The target was the bacterial NGG1p interacting factor NIF3.

Target sequence: MSGSNKVKVWLTCPETHSEKLRMAIGDAGIGQIGNYSHCSFVTKGKGYFKPNNKADPHSGQKGKLEEVDEVVIEFVCEKEQIPLLKQIVEDNHPYEEVALDIFPLLNI

Starting nanobody (numbered sequentially along the chain): EVQLAESGGGLVEPGGSLRLSCAASGRTSSIRVMGWGRQAPGKQRELVATINAAGKIYYVDSVKGRFTISRDNAKNTVYLQMNSLKPEDTAVYYCNAKTYEALTGWEPSWGQGTQVTVSS

In silico complex, binder last:
């Protein structure tokens, strides 16, 4: 049984950049499961946030609740791939602040 | 099965250059992604550069513009040209391959590593 150091990645992305980001991740060899590559699960949703006084002017109006259409992208990544993943997200994600969460996985 | 053999490590002054090579042998037709990782003392091993079968290349920011990954498909060899080396580049550098076989699926392979030391 492989005792891989795999992690589950959960990130949000505007729908307009989802395909570009998913393809870049897969092209780098991230998201491989069994006999498949470029594996991910995408959930459509709405993101909510309220910019504070220090928020970038491009993120909407300070103190006003914003709603954006976005997706959650979930996939599996090896621990050694995490620094490369962060760079790929930075290079292909339109936002300065990205919801990018990484969860350890149990051995299976 | 794929075996990976690294070479080209050594001692170099800051600002210097080294070229690492990794020769793949065995079932090399199964290789889909190749790359280089490094492990500095006390740190986790991290991938810093990859190249896929279509030739698409990814780098971490700390090496962009200084390191260049390339591949010779005829020789099943991947290279890492390291320029403008800094003391923080000191690490054991490992060749990495991701292989695909129908019976076993996707698997990583790592070489034995080659030491790179950057010091004045």
């Amino acid at each position: 049984m492989s005792g891989s150091n795999k992690v589950k990645v959960w990130l949000t992305c505007p729908e307009t950049h989802s395909e570009k980001l998913r393809m870049a991740i897969g092209d780098a060899g991230i998201g491989q499961i069994g006999n498949y590559s470029h594996c991910s699960f995408v959930t459509k949703g709405k993101g909510y946030f309220k910019p504070n006084n220090k928020a970038d002017p491009h993120s909407g109006q300070k103190g006003k609740l914003e709603e954006v259409d976005e997706v959650v992208i979930e996939f599996v990544c090896e621990k050694e791939q995490i620094p490369l993943l962060k760079q790929i997200v930075e290079d292909n994600h339109p936002y300065e602040e990205v919801a990018l969460d990484i969860f350890p996985l149990l051995n299976i | 099965e794929v075996q990976l053999a690294e070479s080209g490590g050594g001692l170099v002054e800051p600002g210097g250059s080294l070229r690492l090579s990794c020769a793949a042998s065995g079932r090399t037709s199964s290789i889909r992604v190749m790359g280089w990782g490094r492990q500095a003392p006390g740190k986790q091993r991290e991938l810093v550069a990859t190249i896929n079968a279509a030739g698409k290349i990814y780098y971490v920011d700390s090496v962009k513009g200084r390191f260049t990954i390339s591949r010779d498909n005829a020789k099943n060899t991947v290279y890492l040209q390291m320029n403008s080396l800094k003391p923080e580049d000191t690490a054991v550098y490992y060749c990495n391959a991701k292989t695909y076989e129908a019976l076993t699926g996707w698997e990583p392979s790592w070489g034995q590593g080659t030491q790179v030391t950057v010091s004045s």

All structures and binding effects described here were predicted by computation, and none was measured.

The first mutant, carrying Tyr59→Asn in CDR2 with Tyr100→Phe and Gly105→Asn in CDR3, scored below the starting nanobody. Neither protein could be placed reliably on the target, so no contacts explained the difference. The starting nanobody remained the parent sequence.

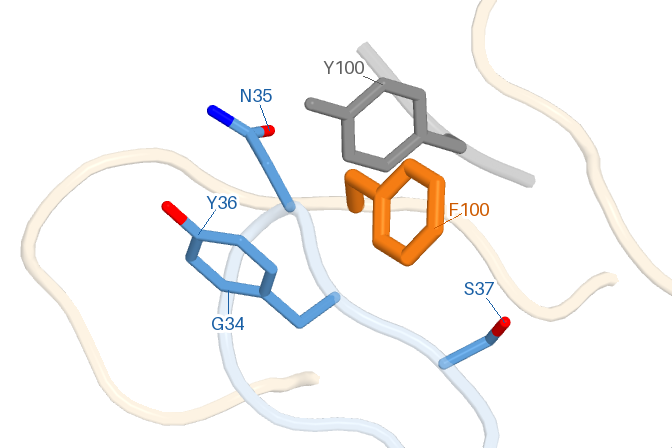
Tyr100→Phe is shown with the old side chain in gray, the new one in orange and target residues Gly34 to Ser37 in blue. These views use one predicted model apiece and draw its polar contacts as dashes; the text follows the consensus of the predictions, so the two can differ.

Trp106→Tyr, in CDR3, was predicted to impair binding. It made an aromatic side chain smaller, but the binding mode stayed uncertain and offered no structural explanation. The substitution was not kept.

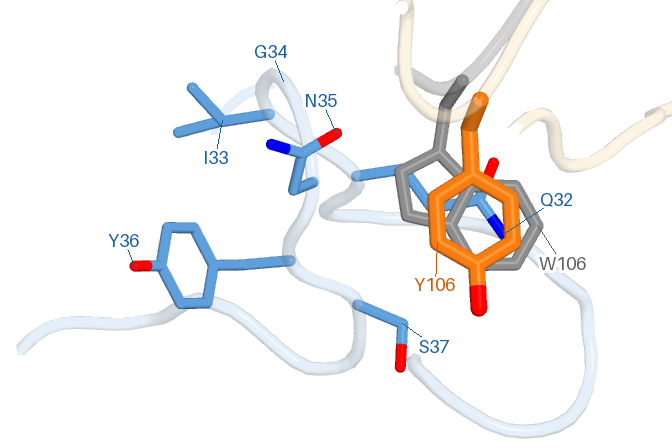
Trp106→Tyr is shown with target residues Gln32 to Ser37.

With Lys98→Arg, also in CDR3, the nanobody scored far above the parent sequence. A well-defined complex now emerged, in which Arg98 lay against target Gly29, hydrogen-bonded to its backbone and to target Gln32, and formed a salt bridge with target Glu78. Because lysine is also positive, the gain probably came from arginine's longer reach and its flat guanidinium group, which can donate hydrogen bonds in several directions. This mutant became the parent sequence.

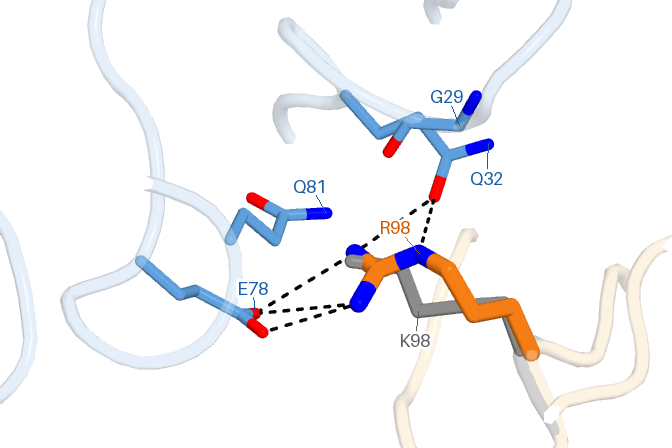
Lys98→Arg is shown among target Gly29, Gln32, Glu78 and Gln81.

The combination of Asn52→Asp, Arg98→Glu and Tyr100→Phe was predicted to be very harmful. In the parent sequence, Asn52 of CDR2 hydrogen-bonded to the backbone of target Asp27, Arg98 paired with target Glu78, and Tyr100 rested on target Asn35. The mutant had no reliable placement. Its new carboxylates may have been repelled by the two acidic target residues, although no substitution was isolated.

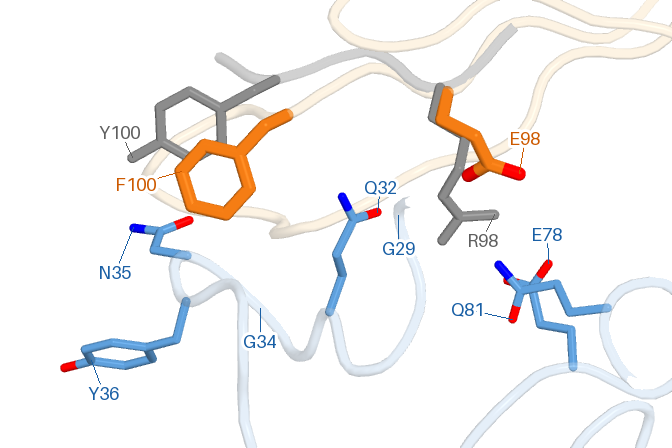
Arg98→Glu and Tyr100→Phe are overlaid on the parent complex near target Gly29, Gln32, Asn35 and Glu78.

Pairing Arg98→Lys with Tyr100→Arg gave a mutant that scored far below the parent sequence. It removed both the guanidinium that linked target Gly29, Gln32 and Glu78 and the ring that lay on target Asn35, and the complex was no longer well defined. An arginine two positions along apparently could not stand in for Arg98.

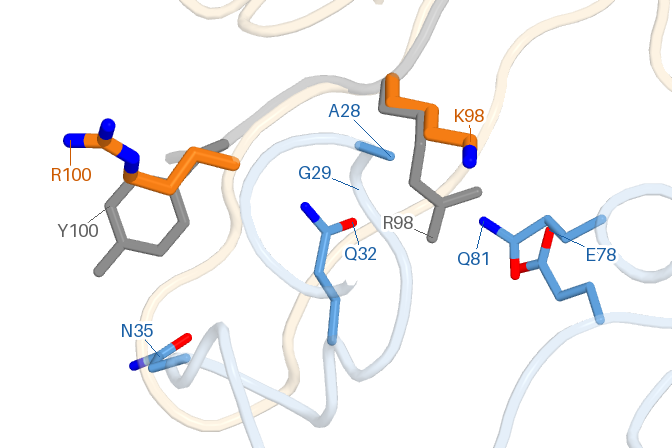
Arg98→Lys and Tyr100→Arg are overlaid on the parent complex near target Gly29, Gln32, Asn35 and Glu78.

Val33→Leu, Thr50→Ile and Gly105→Asp together were predicted to impair binding severely. Val33 of CDR1 had grazed target Ala28 and Gly29, Thr50 of CDR2 had sat against target Leu84, and the Gly105 backbone had hydrogen-bonded to target Asn35. No dependable binding mode remained. Crowding by the larger side chains or loss of glycine's backbone freedom could have been responsible.

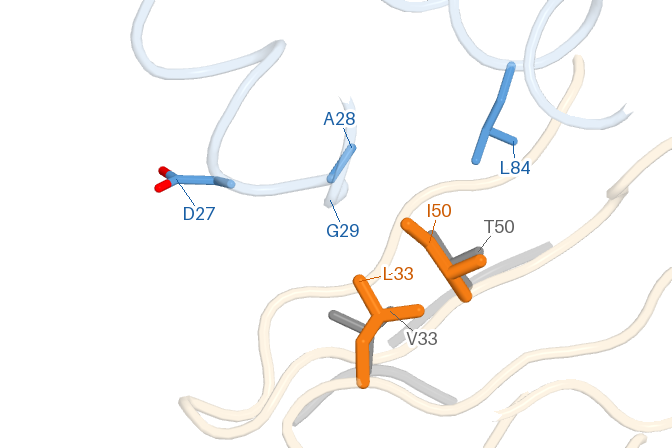
Thr50→Ile and Val33→Leu appear with target Asp27, Ala28, Gly29 and Leu84.

The CDR3 mutant with Glu101→Asn and Trp106→Gly scored far below the parent sequence. Glu101 had only brushed target Asn35, whereas Trp106 had covered target Gln32, Asn35, Tyr36 and Ser37 and made a main-chain hydrogen bond with the backbone of target Gly34. The mutant could not be positioned with confidence, plausibly because glycine left this target loop without a ring to lean on.

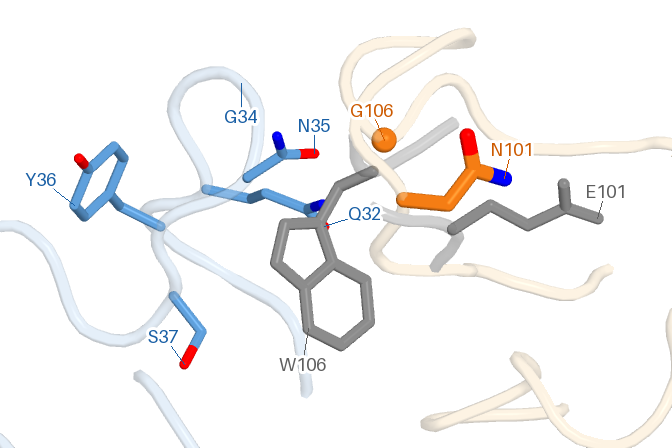
Trp106→Gly and Glu101→Asn appear with target Gln32 and Gly34 to Ser37.

Tyr59→Phe with Tyr100→Ala was predicted to be very harmful. Tyr59 had made only glancing contact with target Leu84 and Gln87, Tyr100 had lain against target Asn35, and the mutant's orientation was uncertain. Removing a whole ring at position 100 was the larger chemical change, but its effect was not separated from that of losing the Tyr59 hydroxyl.

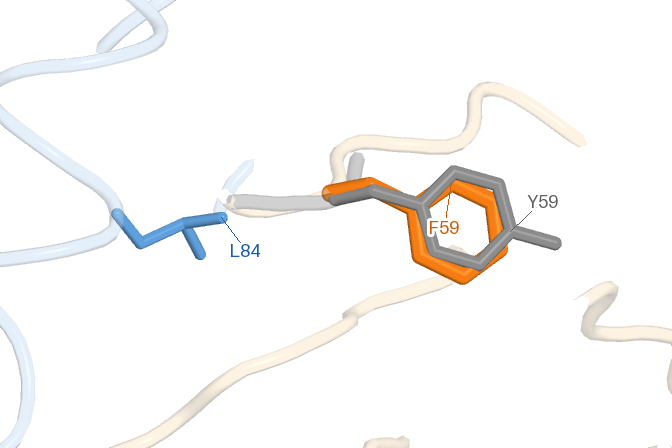
Tyr59→Phe is shown beside target Leu84.

A mutant bearing Lys56→Gly and Trp106→Tyr scored far below the parent sequence. Lys56 of CDR2 had rested against target Asp27 and formed a salt bridge with it, while Trp106 had covered the target loop around Asn35. No reliable complex was obtained. The missing charge, a more flexible CDR2 or the smaller ring might each have contributed.

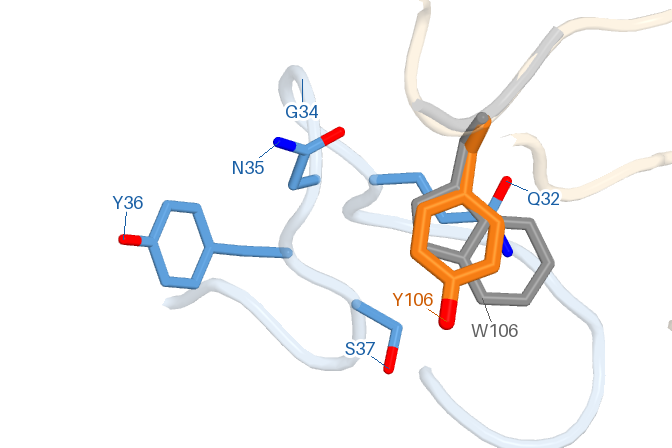
Trp106→Tyr is shown with target Gln32 and Gly34 to Ser37.

On its own, Tyr100→His was predicted to impair binding. The complex stayed well defined, and His100 hydrogen-bonded to target Asn35 where tyrosine had packed against it. In this background the new bond apparently did not make up for the larger ring, and the parent sequence was unchanged.

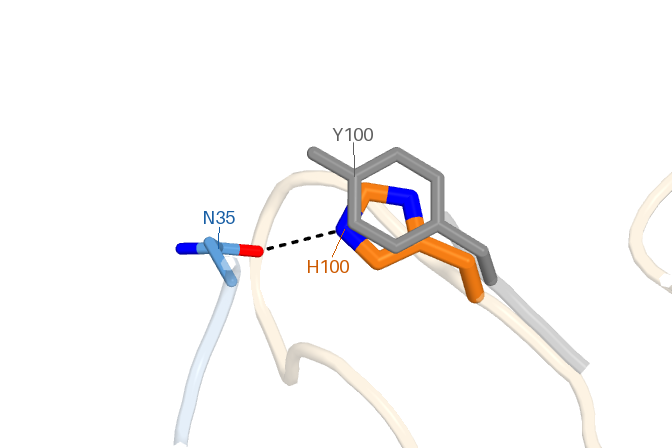
Tyr100→His is shown beside target Asn35.

Introducing Lys56→Asn, Ala102→Phe and Pro108→Ser was predicted to impair binding greatly. Lys56 had supplied the salt bridge to target Asp27. In CDR3, the Ala102 backbone had hydrogen-bonded to target Asn35, and Pro108 had just reached target Glu78. The mutant lacked a clear binding mode, perhaps because of the lost charge or the bulk of phenylalanine.

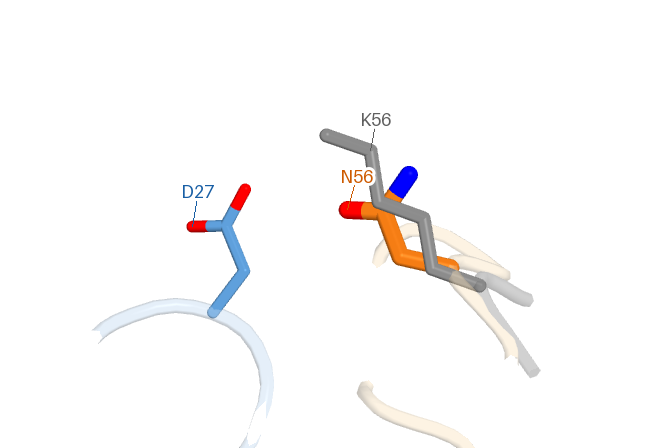
Lys56→Asn is shown beside target Asp27.

With Arg98→Thr and Tyr100→Trp, the nanobody scored far below the parent sequence. Its position on the target became uncertain. Threonine was probably too short to span target Gly29, Gln32 and Glu78 as arginine had, and a larger ring at the position facing target Asn35 did not compensate.

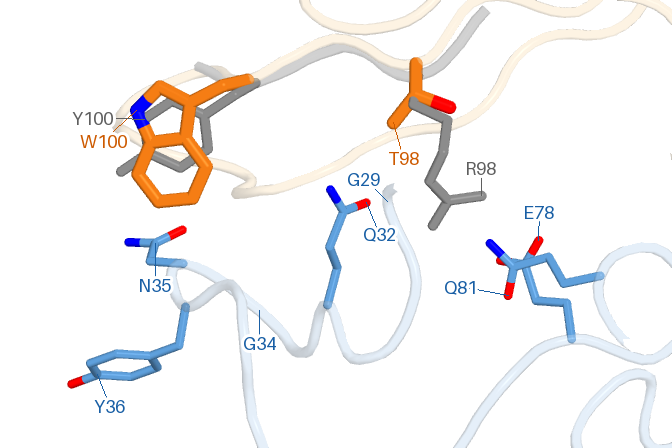
Arg98→Thr and Tyr100→Trp are overlaid on the parent complex near target Gly29, Gln32, Asn35 and Glu78.

The single substitution Glu101→Lys was predicted to be very harmful. Glu101 had made only marginal contact with target Asn35, yet the mutant could not be placed reliably. The contacts did not explain so large an effect, although the charge reversal may have disturbed the conformation of CDR3.

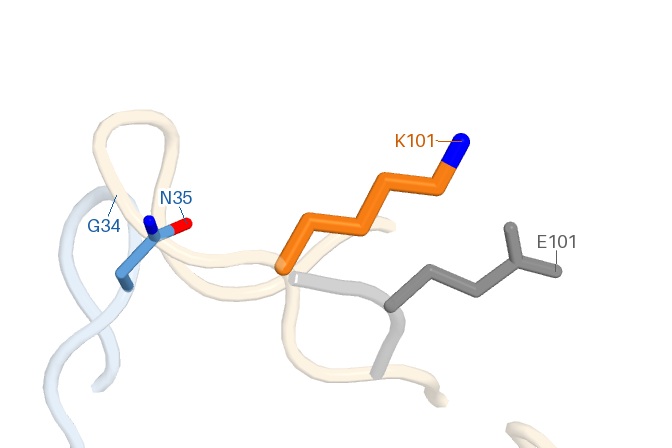
Glu101→Lys is overlaid on the parent complex near target Gly34 and Asn35.

The mutant combining Tyr58→Arg, Tyr100→Asp and Gly105→Glu scored far below the parent sequence. Tyr58 of CDR2 had lain on a nonpolar patch formed by Ala28, Leu84 and Ile88 of the target's helices, while Tyr100 and the Gly105 backbone had engaged target Asn35. With all three positions charged, no well-defined complex remained. Arginine probably suited the nonpolar patch poorly, but it was not tested alone.

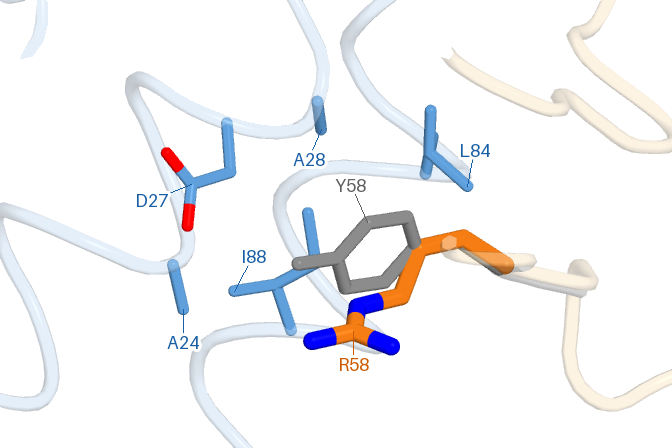
Tyr58→Arg is overlaid on the parent complex near target Ala24, Ala28, Leu84 and Ile88.

Trp106→Tyr together with Pro108→Ser was predicted to improve binding. Like tryptophan, Tyr106 covered target Gln32, Asn35, Tyr36 and Ser37 and kept the main-chain hydrogen bond with target Gly34. Ser108, like proline, only grazed target Glu78, so the contacts did not explain the gain. Replacing proline may have let CDR3 settle around the smaller ring, since Trp106→Tyr had previously appeared only in mutants that scored lower. Both substitutions joined Arg98 in the parent sequence.

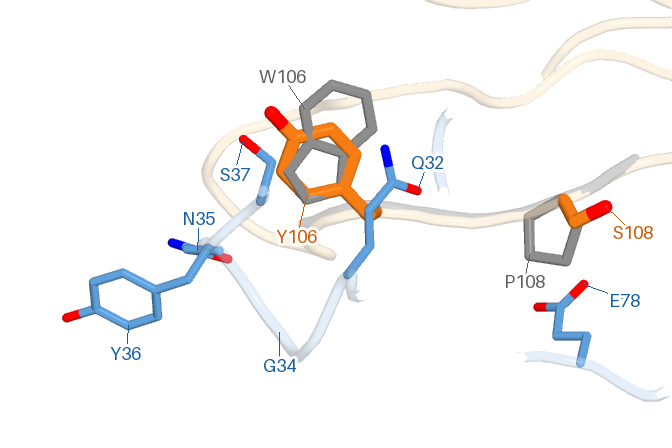
Trp106→Tyr and Pro108→Ser appear with target Gln32, Gly34 to Ser37 and Glu78.

Adding Val33→Ile, Tyr100→His and Ala102→Glu produced a mutant that scored above the parent sequence. Ile33 sat against target Ala28, where valine had only skimmed target Asp27, Ala28 and Gly29. His100 exchanged packing against target Asn35 for a hydrogen bond, and Glu102 kept alanine's backbone hydrogen bond to that residue. Arg98 no longer lay against target Gly29 but retained its polar contacts. Because Tyr100→His alone had been predicted to be harmful, the gain may have come from the other substitutions or from the altered CDR3 background. All three were carried forward.

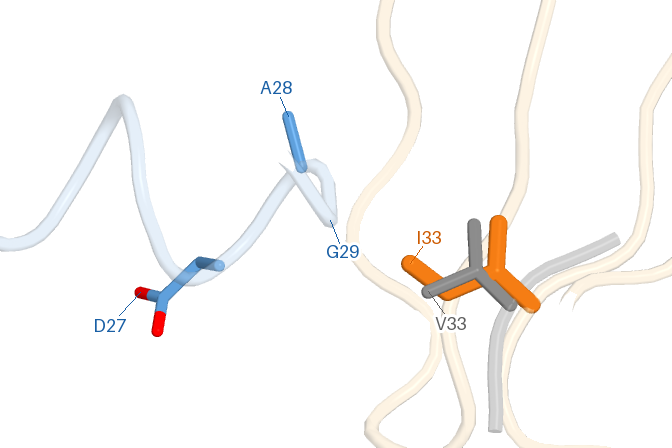
Val33→Ile is shown with target Asp27, Ala28 and Gly29.

Lys56→Asn, Ile57→Thr and Arg98→Gln were jointly predicted to be harmful. Position 56 lost what was by then only a light contact with target Asp27, and position 57 had no persistent target contact before or after. Gln98 lay against target Gly29 and kept the hydrogen bonds to its backbone and to target Gln32, but the salt bridge with target Glu78 was gone. Elsewhere, Ile33 no longer sat against target Ala28, and Tyr58 lost a hydrogen bond to the backbone of target Ala24. Glutamine's hydrogen bonds may have helped preserve the binding mode, while any of these losses could have lowered the score. The mutant was not kept.

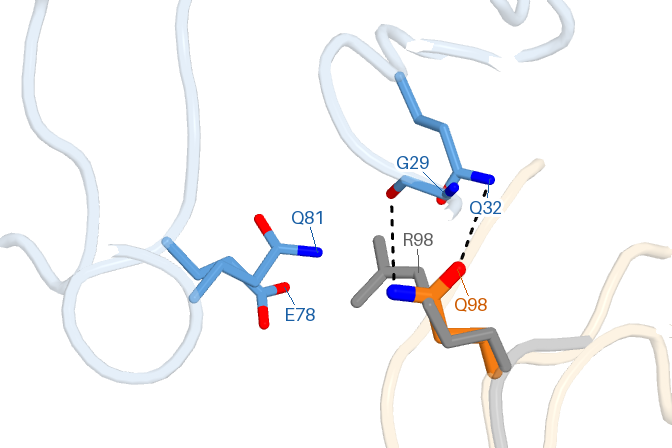
Arg98→Gln is shown among target Gly29, Gln32, Glu78 and Gln81.

A mutant with Ile57→Ala and the reversions His100→Tyr and Glu102→Ala scored below the parent sequence. Tyr100 both lay against and hydrogen-bonded to target Asn35, Ala102 kept the backbone bond to it, and position 57 still made no lasting target contact. Contacts at the substituted positions therefore did not explain the decline. Tyr58 again lost its hydrogen bond to target Ala24, as in the other mutant altered at position 57, suggesting that Ile57 helped to orient its neighbor.

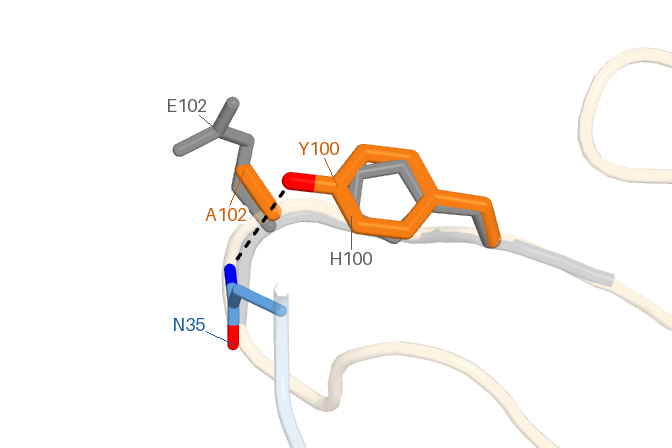
His100→Tyr and Glu102→Ala appear with target Asn35.

The best design overall thus carried Val33→Ile, Lys98→Arg, Tyr100→His, Ala102→Glu, Trp106→Tyr and Pro108→Ser. It scored far above the starting nanobody, and its interface was predicted with confidence.

Final sequence: EVQLAESGGGLVEPGGSLRLSCAASGRTSSIRIMGWGRQAPGKQRELVATINAAGKIYYVDSVKGRFTISRDNAKNTVYLQMNSLKPEDTAVYYCNARTHEELTGYESSWGQGTQVTVSS

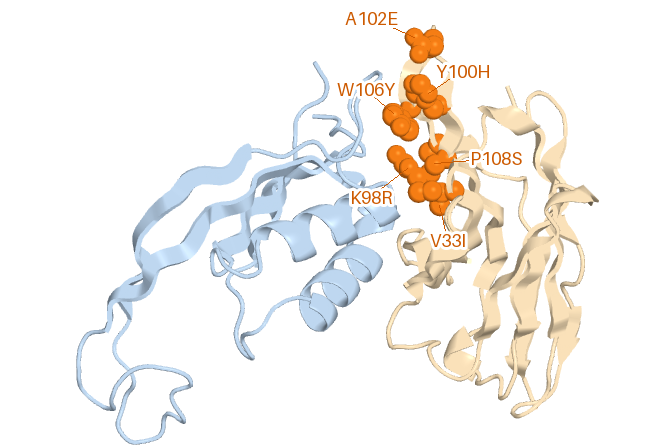
The final complex is shown with the target in pale blue, the nanobody in pale orange and side chains that differ from the start as orange spheres.

For this target, the predictions most clearly favored arginine at binder position 98, where one side chain could hydrogen-bond to target Gly29 and Gln32 and pair with target Glu78. They also favored a CDR3 that enclosed the target loop around Asn35, using an aromatic ring at 106, a backbone hydrogen bond from 102 and a ring able to pack or hydrogen-bond at 100. The exact choices depended on context: Tyr106 was favored when introduced with Ser108, and His100 when introduced with Ile33 and Glu102.

On the target's helices, the favored design covered Ala28, Leu84 and Ile88 with nonpolar surface from binder Ile33, Thr50 and Tyr58, while binder Asn52 hydrogen-bonded to the backbone of target Asp27. Framework residues, none of which were varied, completed the modelled interface. Binder Arg45 and Lys64 formed salt bridges with target Glu80 and Asp91, respectively, and binder Glu46, Leu47, Val60, Asp61 and Trp110 lined the helical stretch from target Glu80 to Gln87.

The predictions disfavored replacing binder Arg98, even with lysine, and placing lysine at 101. On the weaker evidence of combined substitutions, they also argued against removing the rings at 58, 100 or 106, replacing Lys56, Ile57 or Gly105, and setting acidic side chains opposite target Asp27 and Glu78.